Designing a nanobody against the TfoX N-terminal domain protein of Acaryochloris

The target is the TfoX N-terminal domain protein from Acaryochloris: MPTSSTFVSSVLERLNHLAPVSARPMFGGHGLYVEGVMFALIADERIYLKADGENQPFFVEAGSRPFIYDRKEKPMVMSYYLLPIDIYENLDELKVWLDSAVEAALRNQAKKKPKSKLAK

The starting binder is this nanobody, numbered sequentially along its chain: QLQLVESGGGLVQAGGSLRLSCTASGRILRNGWFRQGPGKEREFVALIMWSGGSTYYADSVKGRFTISRDNAKNTLYLQMNSLKSEDTAVYYCAANERRRRTLLIYDYWGKGTRVTVSS

Co-folded model of the target and the binder:
């Protein structure tokens, strides 16, 4: 459907006012990246932002919900939360949410960073 | 009606520190600090969620300012270190007592406390 491609392009245009965001296709949707780190995903024309213990309260208090990846018989609750629909119209708000998601993604990447090769 | 009372403003030399306080009269879900410098529009400084303690800082103050809270005293703090002349402003405490999806829109505001940073 060309609608999802148009949606992704509009999201990128808006987010690029705030940070150098790129998109990559994934399982029926798109991953959103800054400097090679995935901080958000798009599914069903909704945006979900990376969350961890530090920024999750923002989403919970806003009444947001986690993204659930329904795979086979075992749905997986992902650490991505729905971006409130009314944020798009205010770049100052969007910056707060974007920054918090990028920081959460960077903290998560730091936990998963491959060990340097200690032996030759 | 939720009421907010700021204190702790004053005159300080550049490089110095001040600690602002804001006491609330009732329950709050989120607090923030804003400021308005001479001839400028009001701008966001920092916020903290009352539950969970999540914080966010404006780029201009990140690393220099720390927002914190004392839930038992219903008091919000802003520790301001390494102050610059650009930090000269009236600082306002802001709060919400109900859920909102936006983080920068607040229903209740204090009257402000003045901070002057001399060079």
């Amino acid at each position: 459907m060309p609608t999802s491609s148009t949606f992704v392009s509009s999201v990128l245009e808006r987010l690029n006012h705030l940070a150098p965001v790129s998109a990559r296709p994934m399982f029926g949707g798109h991953g959103l990246y800054v400097e090679g780190v995935m901080f958000a995903l798009i599914a069903d024309e909704r945006i979900y932002l990376k969350a961890d213990g530090e920024n999750q309260p923002f989403f919970v208090e806003a009444g947001s919900r986690p993204f659930i990846y329904d795979r086979k018989e075992k749905p997986m609750v992902m650490s991505y939360y729905l971006l409130p629909i009314d944020i798009y119209e205010n770049l100052d708000e969007l910056k707060v949410w974007l920054d918090s998601a990028v920081e959460a993604a960077l903290r998560n990447q730091a936990k998963k960073k491959p060990k340097s090769k200690l032996a030759k | 009606q939720l009421q907010l009372v700021e204190s702790g403003g004053g005159l300080v030399q550049a490089g110095g520190s001040l600690r602002l306080s804001c006491t609330a009269s009732g329950r709050i879900l989120r607090n923030g600090w804003f400021r308005q410098g001479p001839g400028k529009e009001r701008e966001f400084v920092a916020l903290i969620m009352w539950s969970g303690g999540s914080t966010y800082y404006a780029d201009s103050v990140k690393g220099r300012f720390t927002i914190s809270r004392d839930n038992a005293k219903n008091t919000l703090y802003l520790q301001m270190n390494s102050l610059k002349s650009e930090d000269t402003a009236v600082y306002y405490c802001a709060a919400n007592e109900r859920r909102r999806r936006t983080l920068l829109i607040y229903d209740y505001w204090g009257k402000g406390t003045r901070v002057t940073v001399s060079s």

All structures and changes in binding described here are computed predictions rather than measurements.

What verdict would you give the binder edit R99K? Neutral; predicted binding is about flat, and the starting sequence remains the working design. The binder's Arg99 rests against the target's Glu61, and lysine does the same. Both are long and positively charged, which probably makes either a suitable neighbour for glutamate.

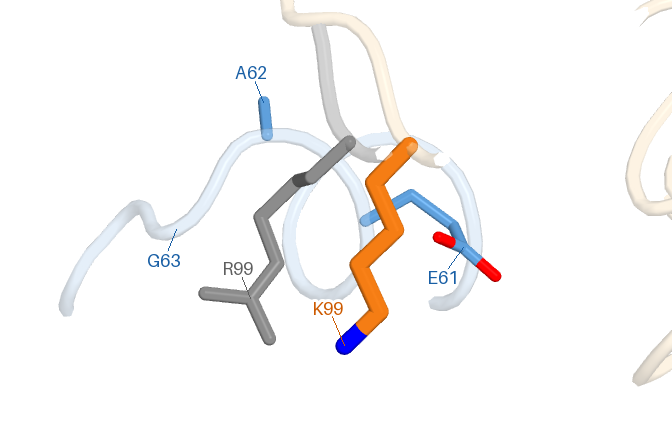
R99K beside target Glu61, Ala62 and Gly63, with the old side chain gray, the new one orange and target residues blue. In every panel, a dashed line is a polar contact in that particular model; some don't hold up in repeat predictions, and the text doesn't count them.

Is L29S/M49I harmful or helpful? Helpful, according to the prediction, and this candidate becomes the working design. The binder's Leu29 only grazes target Glu61, whereas the small, polar Ser29 hydrogen-bonds to it. Ile49 lies against target Pro57, Phe58 and Glu61, as methionine does. The new bond may explain the gain, but so may the fit of the stiffer isoleucine.

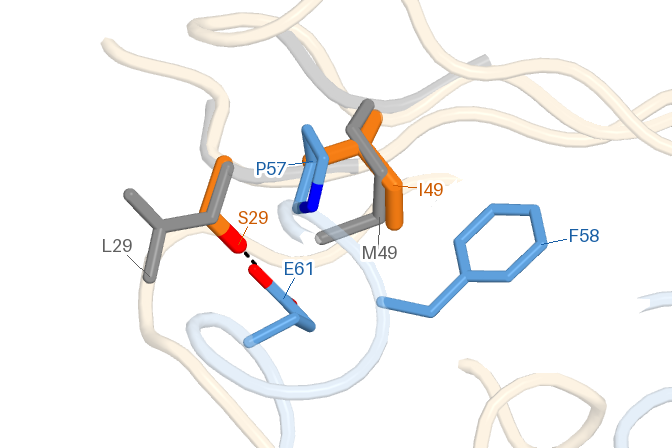
L29S/M49I with target Pro57, Phe58 and Glu61.

If I49L/L103Y were the only difference from the working design, would binding remain the same? No, it is predicted to fall sharply. In the working design, Ile49 covers the patch around target Phe58, while Leu103 nestles against target Phe58 and Trp97. The candidate cannot be placed reliably on the target. Tyrosine may be too large for the leucine's spot, though either edit could be responsible.

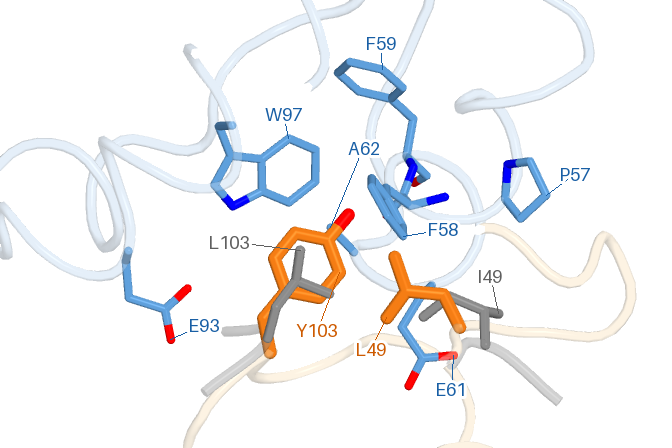
I49L/L103Y laid onto the earlier design's pose, near target Pro57, Phe58, Glu61, Glu93 and Trp97.

Would S29H/T102L likely compromise the binder's hold on the target? Unlikely; the modelled hold stays about the same, and the edits are not kept. His29 preserves the hydrogen bond to target Glu61, suggesting that another donor can stand in for serine. Leu102 keeps threonine's contact with target Glu93 but loses Ile87, while the binder's Arg101 adds contacts with target Ala62 and Asp86.

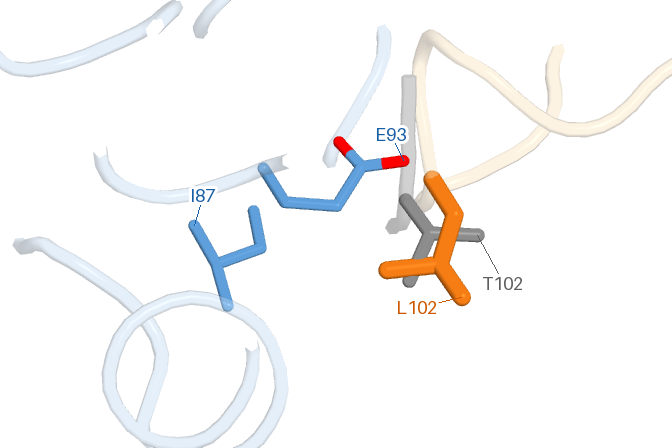
T102L with target Ile87 and Glu93.

How would you judge S29Y/R101K for binding the target? Unfavourable; predicted binding drops a long way. Tyr29 merely brushes target Glu61, without serine's hydrogen bond. The binder's Arg101 leans on target Pro84 and forms a salt bridge with Asp86, but the shorter lysine makes only glancing contacts. Either loss could matter, and keeping a charge evidently does not guarantee keeping a salt bridge.

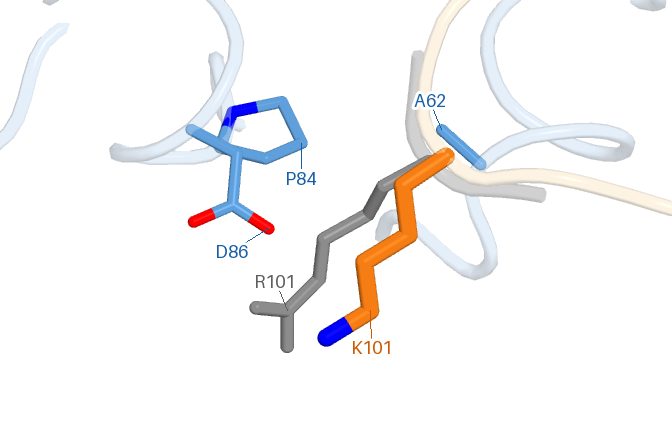
R101K with target Ala62, Pro84 and Asp86.

Does G52S/L103R help or harm? It does great harm to predicted binding, leaving no dependable model of the complex. The binder's Gly52 sits at the edge of target Pro57, and Leu103 meets the aromatic rings of target Phe58 and Trp97. Putting a charged arginine against those rings is plausibly costly, although its effect cannot be separated from that of adding a side chain at position 52.

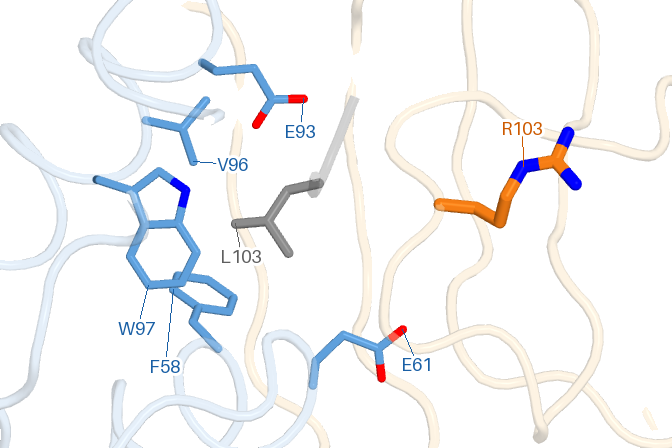
L103R laid onto the earlier design's pose, near target Phe58, Glu93, Val96 and Trp97.

Would binding stay the same with I49N/Y56M? No, it is expected to decrease greatly. Asn49 gains a hydrogen bond to target Glu61 but gives up isoleucine's contact with Pro57, and the binder's Ser29 loses its own bond to Glu61. Tyr56 lies against target Val96 and hydrogen-bonds to Asp99; methionine, with no hydroxyl, touches Phe58 and Ser100 instead. The new contacts seem a poor trade for the old.

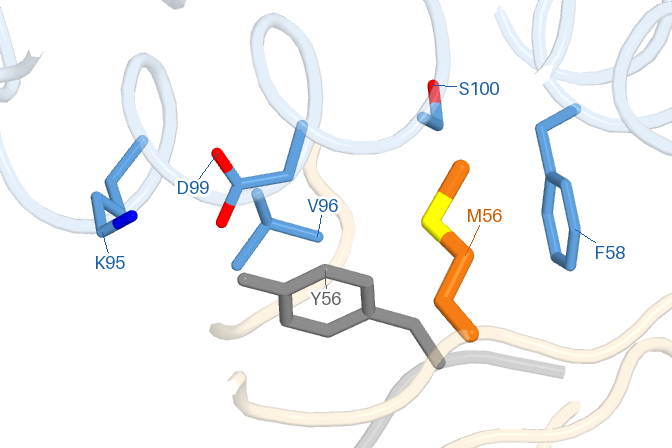
Y56M with target Phe58, Val96, Asp99 and Ser100.

Would Y56Q likely loosen the binder's hold? Yes, severely, in the prediction. Glutamine can form hydrogen bonds, but it lacks the ring that Tyr56 sets against target Val96 and Asp99. With no trustworthy placement for this candidate, its new contacts are unknown. Still, the single edit suggests that tyrosine's combination of a broad ring and a far-reaching hydroxyl matters here.

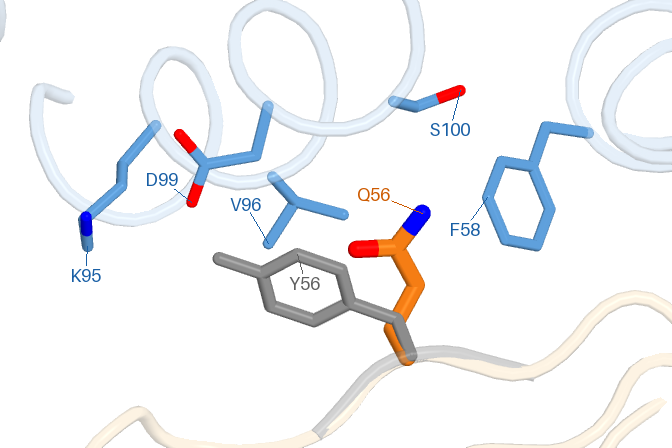
Y56Q laid onto the earlier design's pose, near target Phe58, Val96 and Asp99.

What verdict does R99V deserve? Unfavourable; computed binding goes down steeply. Valine still touches target Glu61, but the binder's Ser29 loses its hydrogen bond to that residue. New contacts from binder Tyr56 to target Phe58 and from binder Arg101 to target Ala62 do not compensate. Since lysine is tolerated, position 99 probably needs length, positive charge or both.

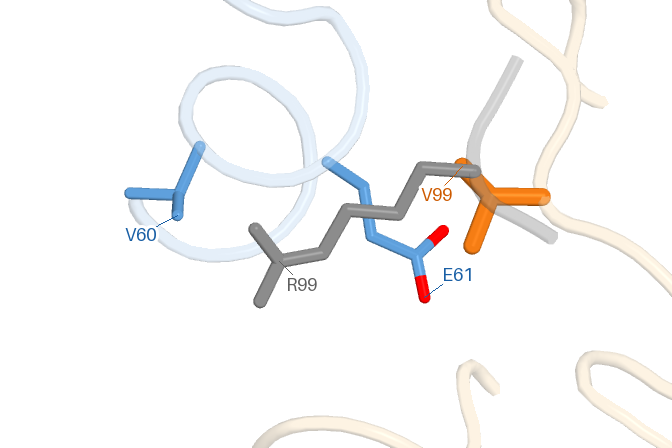
R99V with target Val60 and Glu61.

Is I49F/R99P harmful or helpful? Very harmful, the prediction suggests. Phe49 still meets target Pro57, Phe58 and Glu61, and Pro99 still meets Glu61. Elsewhere, binder Ser54 loses touch with target Phe58, and binder Arg101 trades target Pro84 for Ala62. A bulky ring at 49 or a rigid, uncharged proline at 99 could be disturbing the fit.

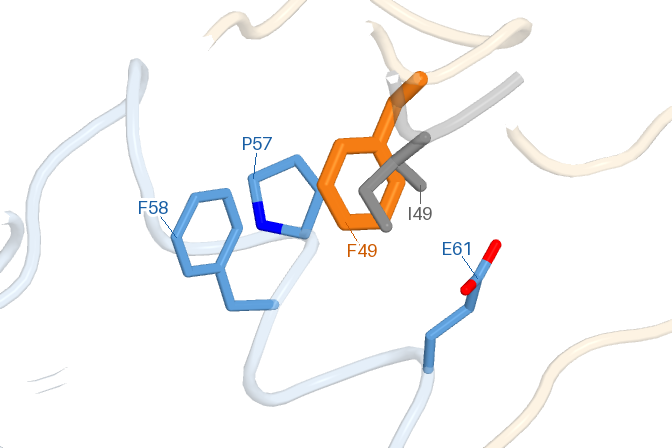
I49F with target Pro57, Phe58 and Glu61.

If only R30D/L104R were changed, would binding hold steady? No, it is predicted to plunge, and no convincing bound arrangement emerges. The binder's Arg30 forms a salt bridge with target Glu61, which aspartate would tend to repel. Leu104 fits against target Asp92, Glu93 and Val96, with its backbone hydrogen-bonded to Glu93. Arginine might spoil that fit despite the nearby acids, so both edits are suspect.

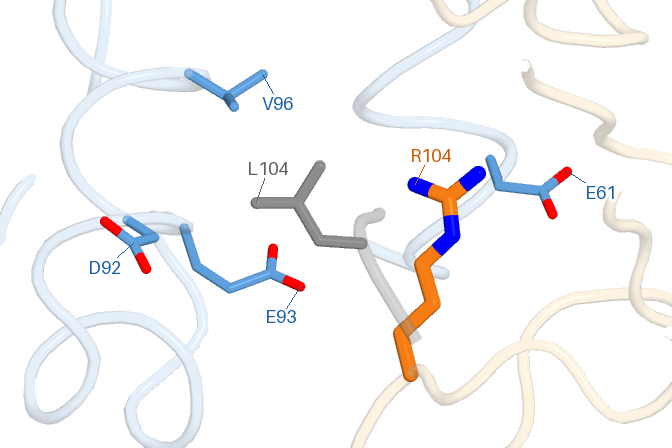
L104R laid onto the earlier design's pose, near target Asp92, Glu93 and Val96.

Is S29F likely to compromise the hold on the target? Yes, the modelled hold weakens. Phenylalanine only skims target Glu61, and its side chain cannot donate the hydrogen bond that serine supplies. Together with the tolerated histidine candidate, this suggests that the bond from position 29 is useful.

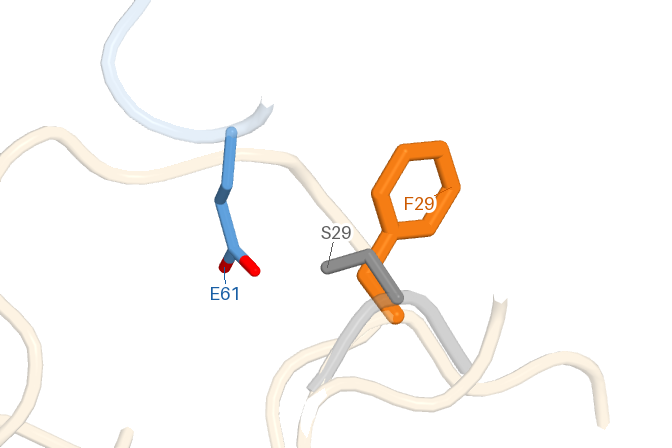
S29F with target Glu61.

What is your verdict on R30K? Favourable; predicted binding goes up, and the edit joins the working design. Lys30 rests against target Glu61 without arginine's salt bridge, while the backbone of binder Arg100 gains a hydrogen bond to Glu61. Perhaps the slimmer lysine lets that loop settle while keeping a positive charge nearby.

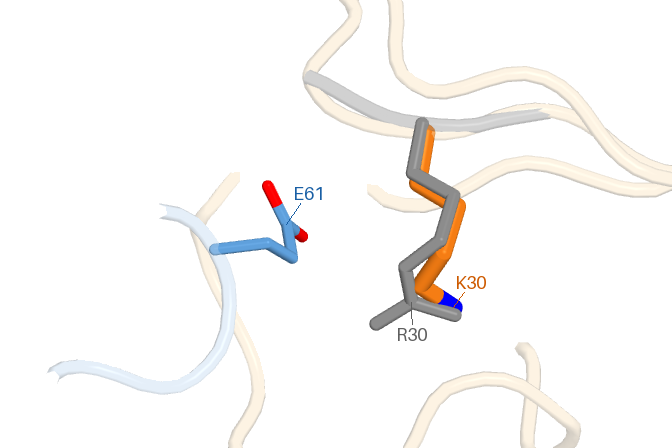
R30K with target Glu61.

Is I105N helpful or harmful? Neither, apparently; predicted binding hardly moves, and the working design keeps Ile105. That isoleucine has only a marginal contact with target Glu93, and asparagine makes no lasting contact, so there seems little to lose or gain at the interface.

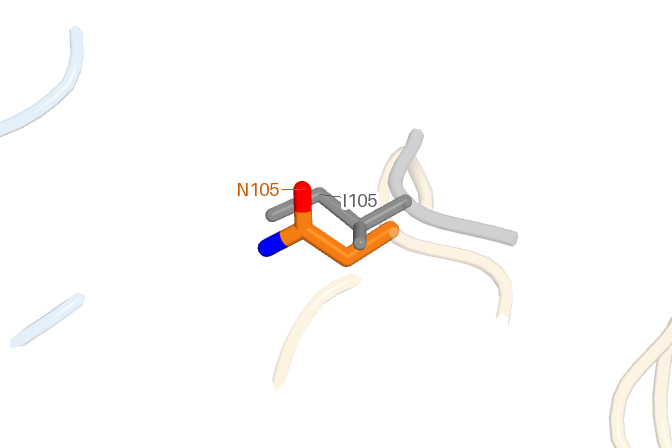
I105N, with no target residue close enough to be drawn.

If G52D/R99G were the only difference, would binding remain the same? No, it is expected to be far weaker, and the binder's position becomes uncertain. Gly99 removes the positive side chain that lies against target Glu61, echoing the valine result. Asp52 replaces a glycine near target Pro57 and adds negative charge facing an acidic surface, which may also hurt.

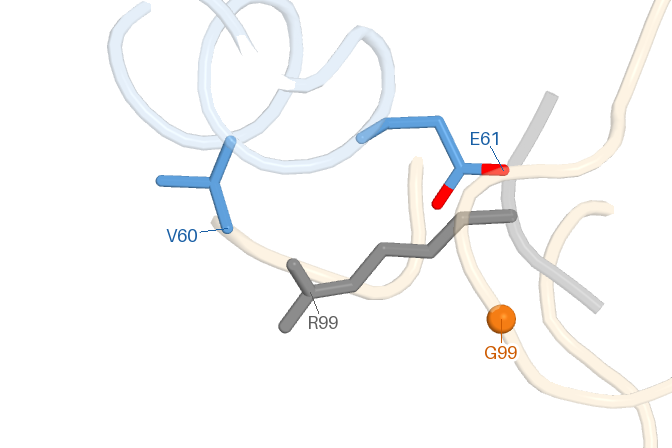
R99G laid onto the earlier design's pose, near target Val60 and Glu61.

Would I49Y/R99E likely weaken the binder's grip? Yes, the predicted loss is large, with no reliable docking from which to read new contacts. Glu99 would put a negative charge where arginine meets target Glu61. Tyr49 would need more room than isoleucine against target Pro57, Phe58 and Glu61. Repulsion, crowding or both could be at work.

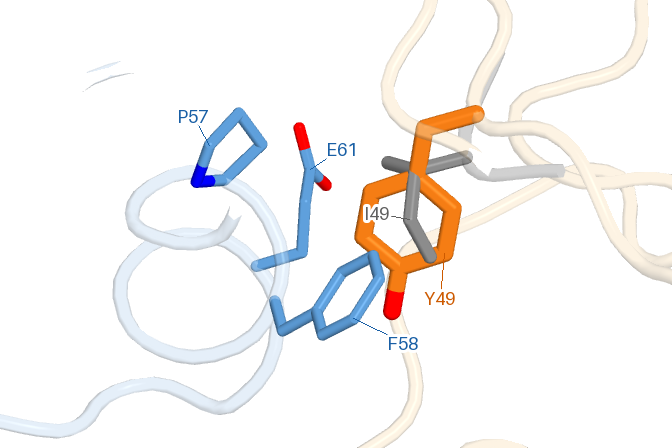
I49Y with target Pro57, Phe58 and Glu61.

How would you rate I105N/Y106F for binding? Favourable; computed binding rises, and both edits enter the working design. Neither new residue touches the target steadily, nor does the old Tyr106. Elsewhere, binder Arg99 gains contact with target Val60 and Arg101 forms a salt bridge with target Glu89, while Lys30's contact and an Arg100 backbone bond to target Glu61 are lost. Since I105N alone is neutral, Y106F or the pairing appears responsible. The effect may work through loop shape, but the contacts do not settle this.

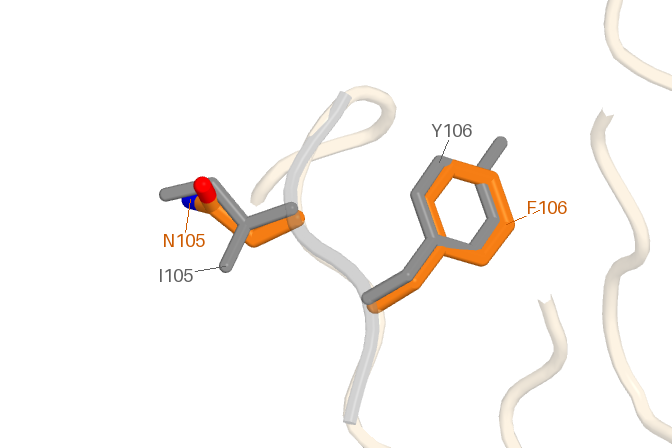
I105N/Y106F, with no target residue close enough to be drawn.

Does S29Y/I49N harm or help? It harms predicted binding badly. Tyr29 lies against target Glu61 without serine's hydrogen bond, and Asn49 again bonds to Glu61 while losing Pro57. The binder also forfeits its recently gained contacts with target Val60 and Glu89, though Thr102 picks up target Ile87. Both edits appear in earlier poor candidates, but neither is tested alone.

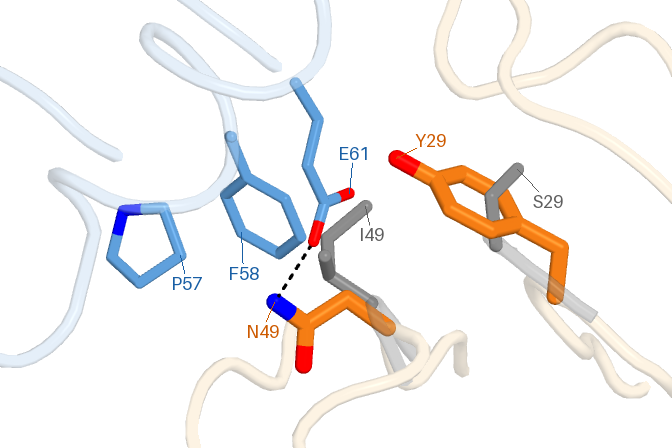
S29Y/I49N with target Pro57, Phe58 and Glu61.

With I49L as the sole change, would binding stay the same? No, it is predicted to decrease sharply. Leucine touches the same target residues as isoleucine: Pro57, Phe58 and Glu61. Yet binder Ser29 loses its bond to target Glu61, Arg99 its contact with target Val60, and Arg101 its contact with target Pro84. The two side chains differ only in branching, so exact shape at 49 probably influences how the surrounding loops sit.

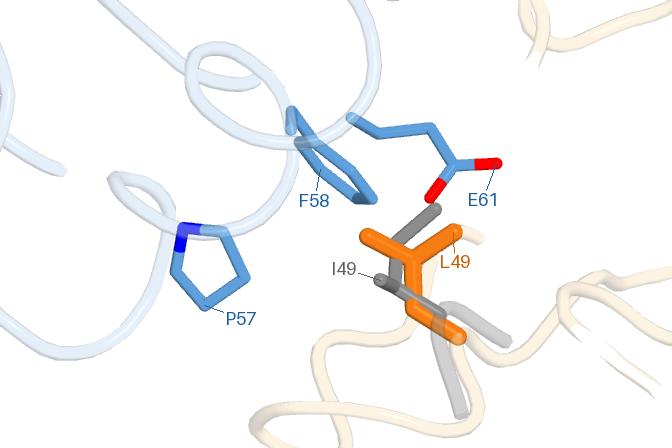
I49L with target Pro57, Phe58 and Glu61.

The best design overall carries L29S/R30K/M49I/I105N/Y106F, has a confidently modelled interface and is predicted to bind far better than the start: QLQLVESGGGLVQAGGSLRLSCTASGRISKNGWFRQGPGKEREFVALIIWSGGSTYYADSVKGRFTISRDNAKNTLYLQMNSLKSEDTAVYYCAANERRRRTLLNFDYWGKGTRVTVSS

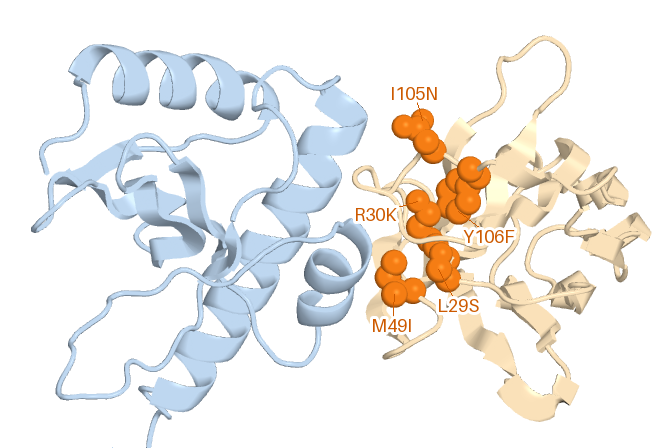
The final complex, with the target pale blue, the binder pale orange and side chains that differ from the start as orange spheres.

What, then, does this target want from a binder? The predictions favour nonpolar side chains on its Pro57, Phe58, Val96 and Trp97, supplied by binder Leu47, Ile49, Leu103 and Leu104. The backbones of the last two also hydrogen-bond to target Glu93. Isoleucine is strongly preferred to leucine at 49, and tyrosine to glutamine at 56, where it reaches target Val96 and Asp99. The case for Leu103 and Leu104 is less direct, since they are changed only in paired edits.

Around target Glu61, the predictions favour a well-placed hydrogen-bond donor such as serine at binder position 29, lysine over arginine at 30, and a long positive side chain at 99. They also favour the design that keeps Arg101 beside target Pro84 and Glu89 and pairs Asn105 with Phe106 outside the direct interface. They argue against phenylalanine at 29 and valine at 99. On the weaker evidence of paired edits, they also discourage aromatic or polar residues at 49, arginine at 103 or 104, and new acidic residues facing this already acidic surface.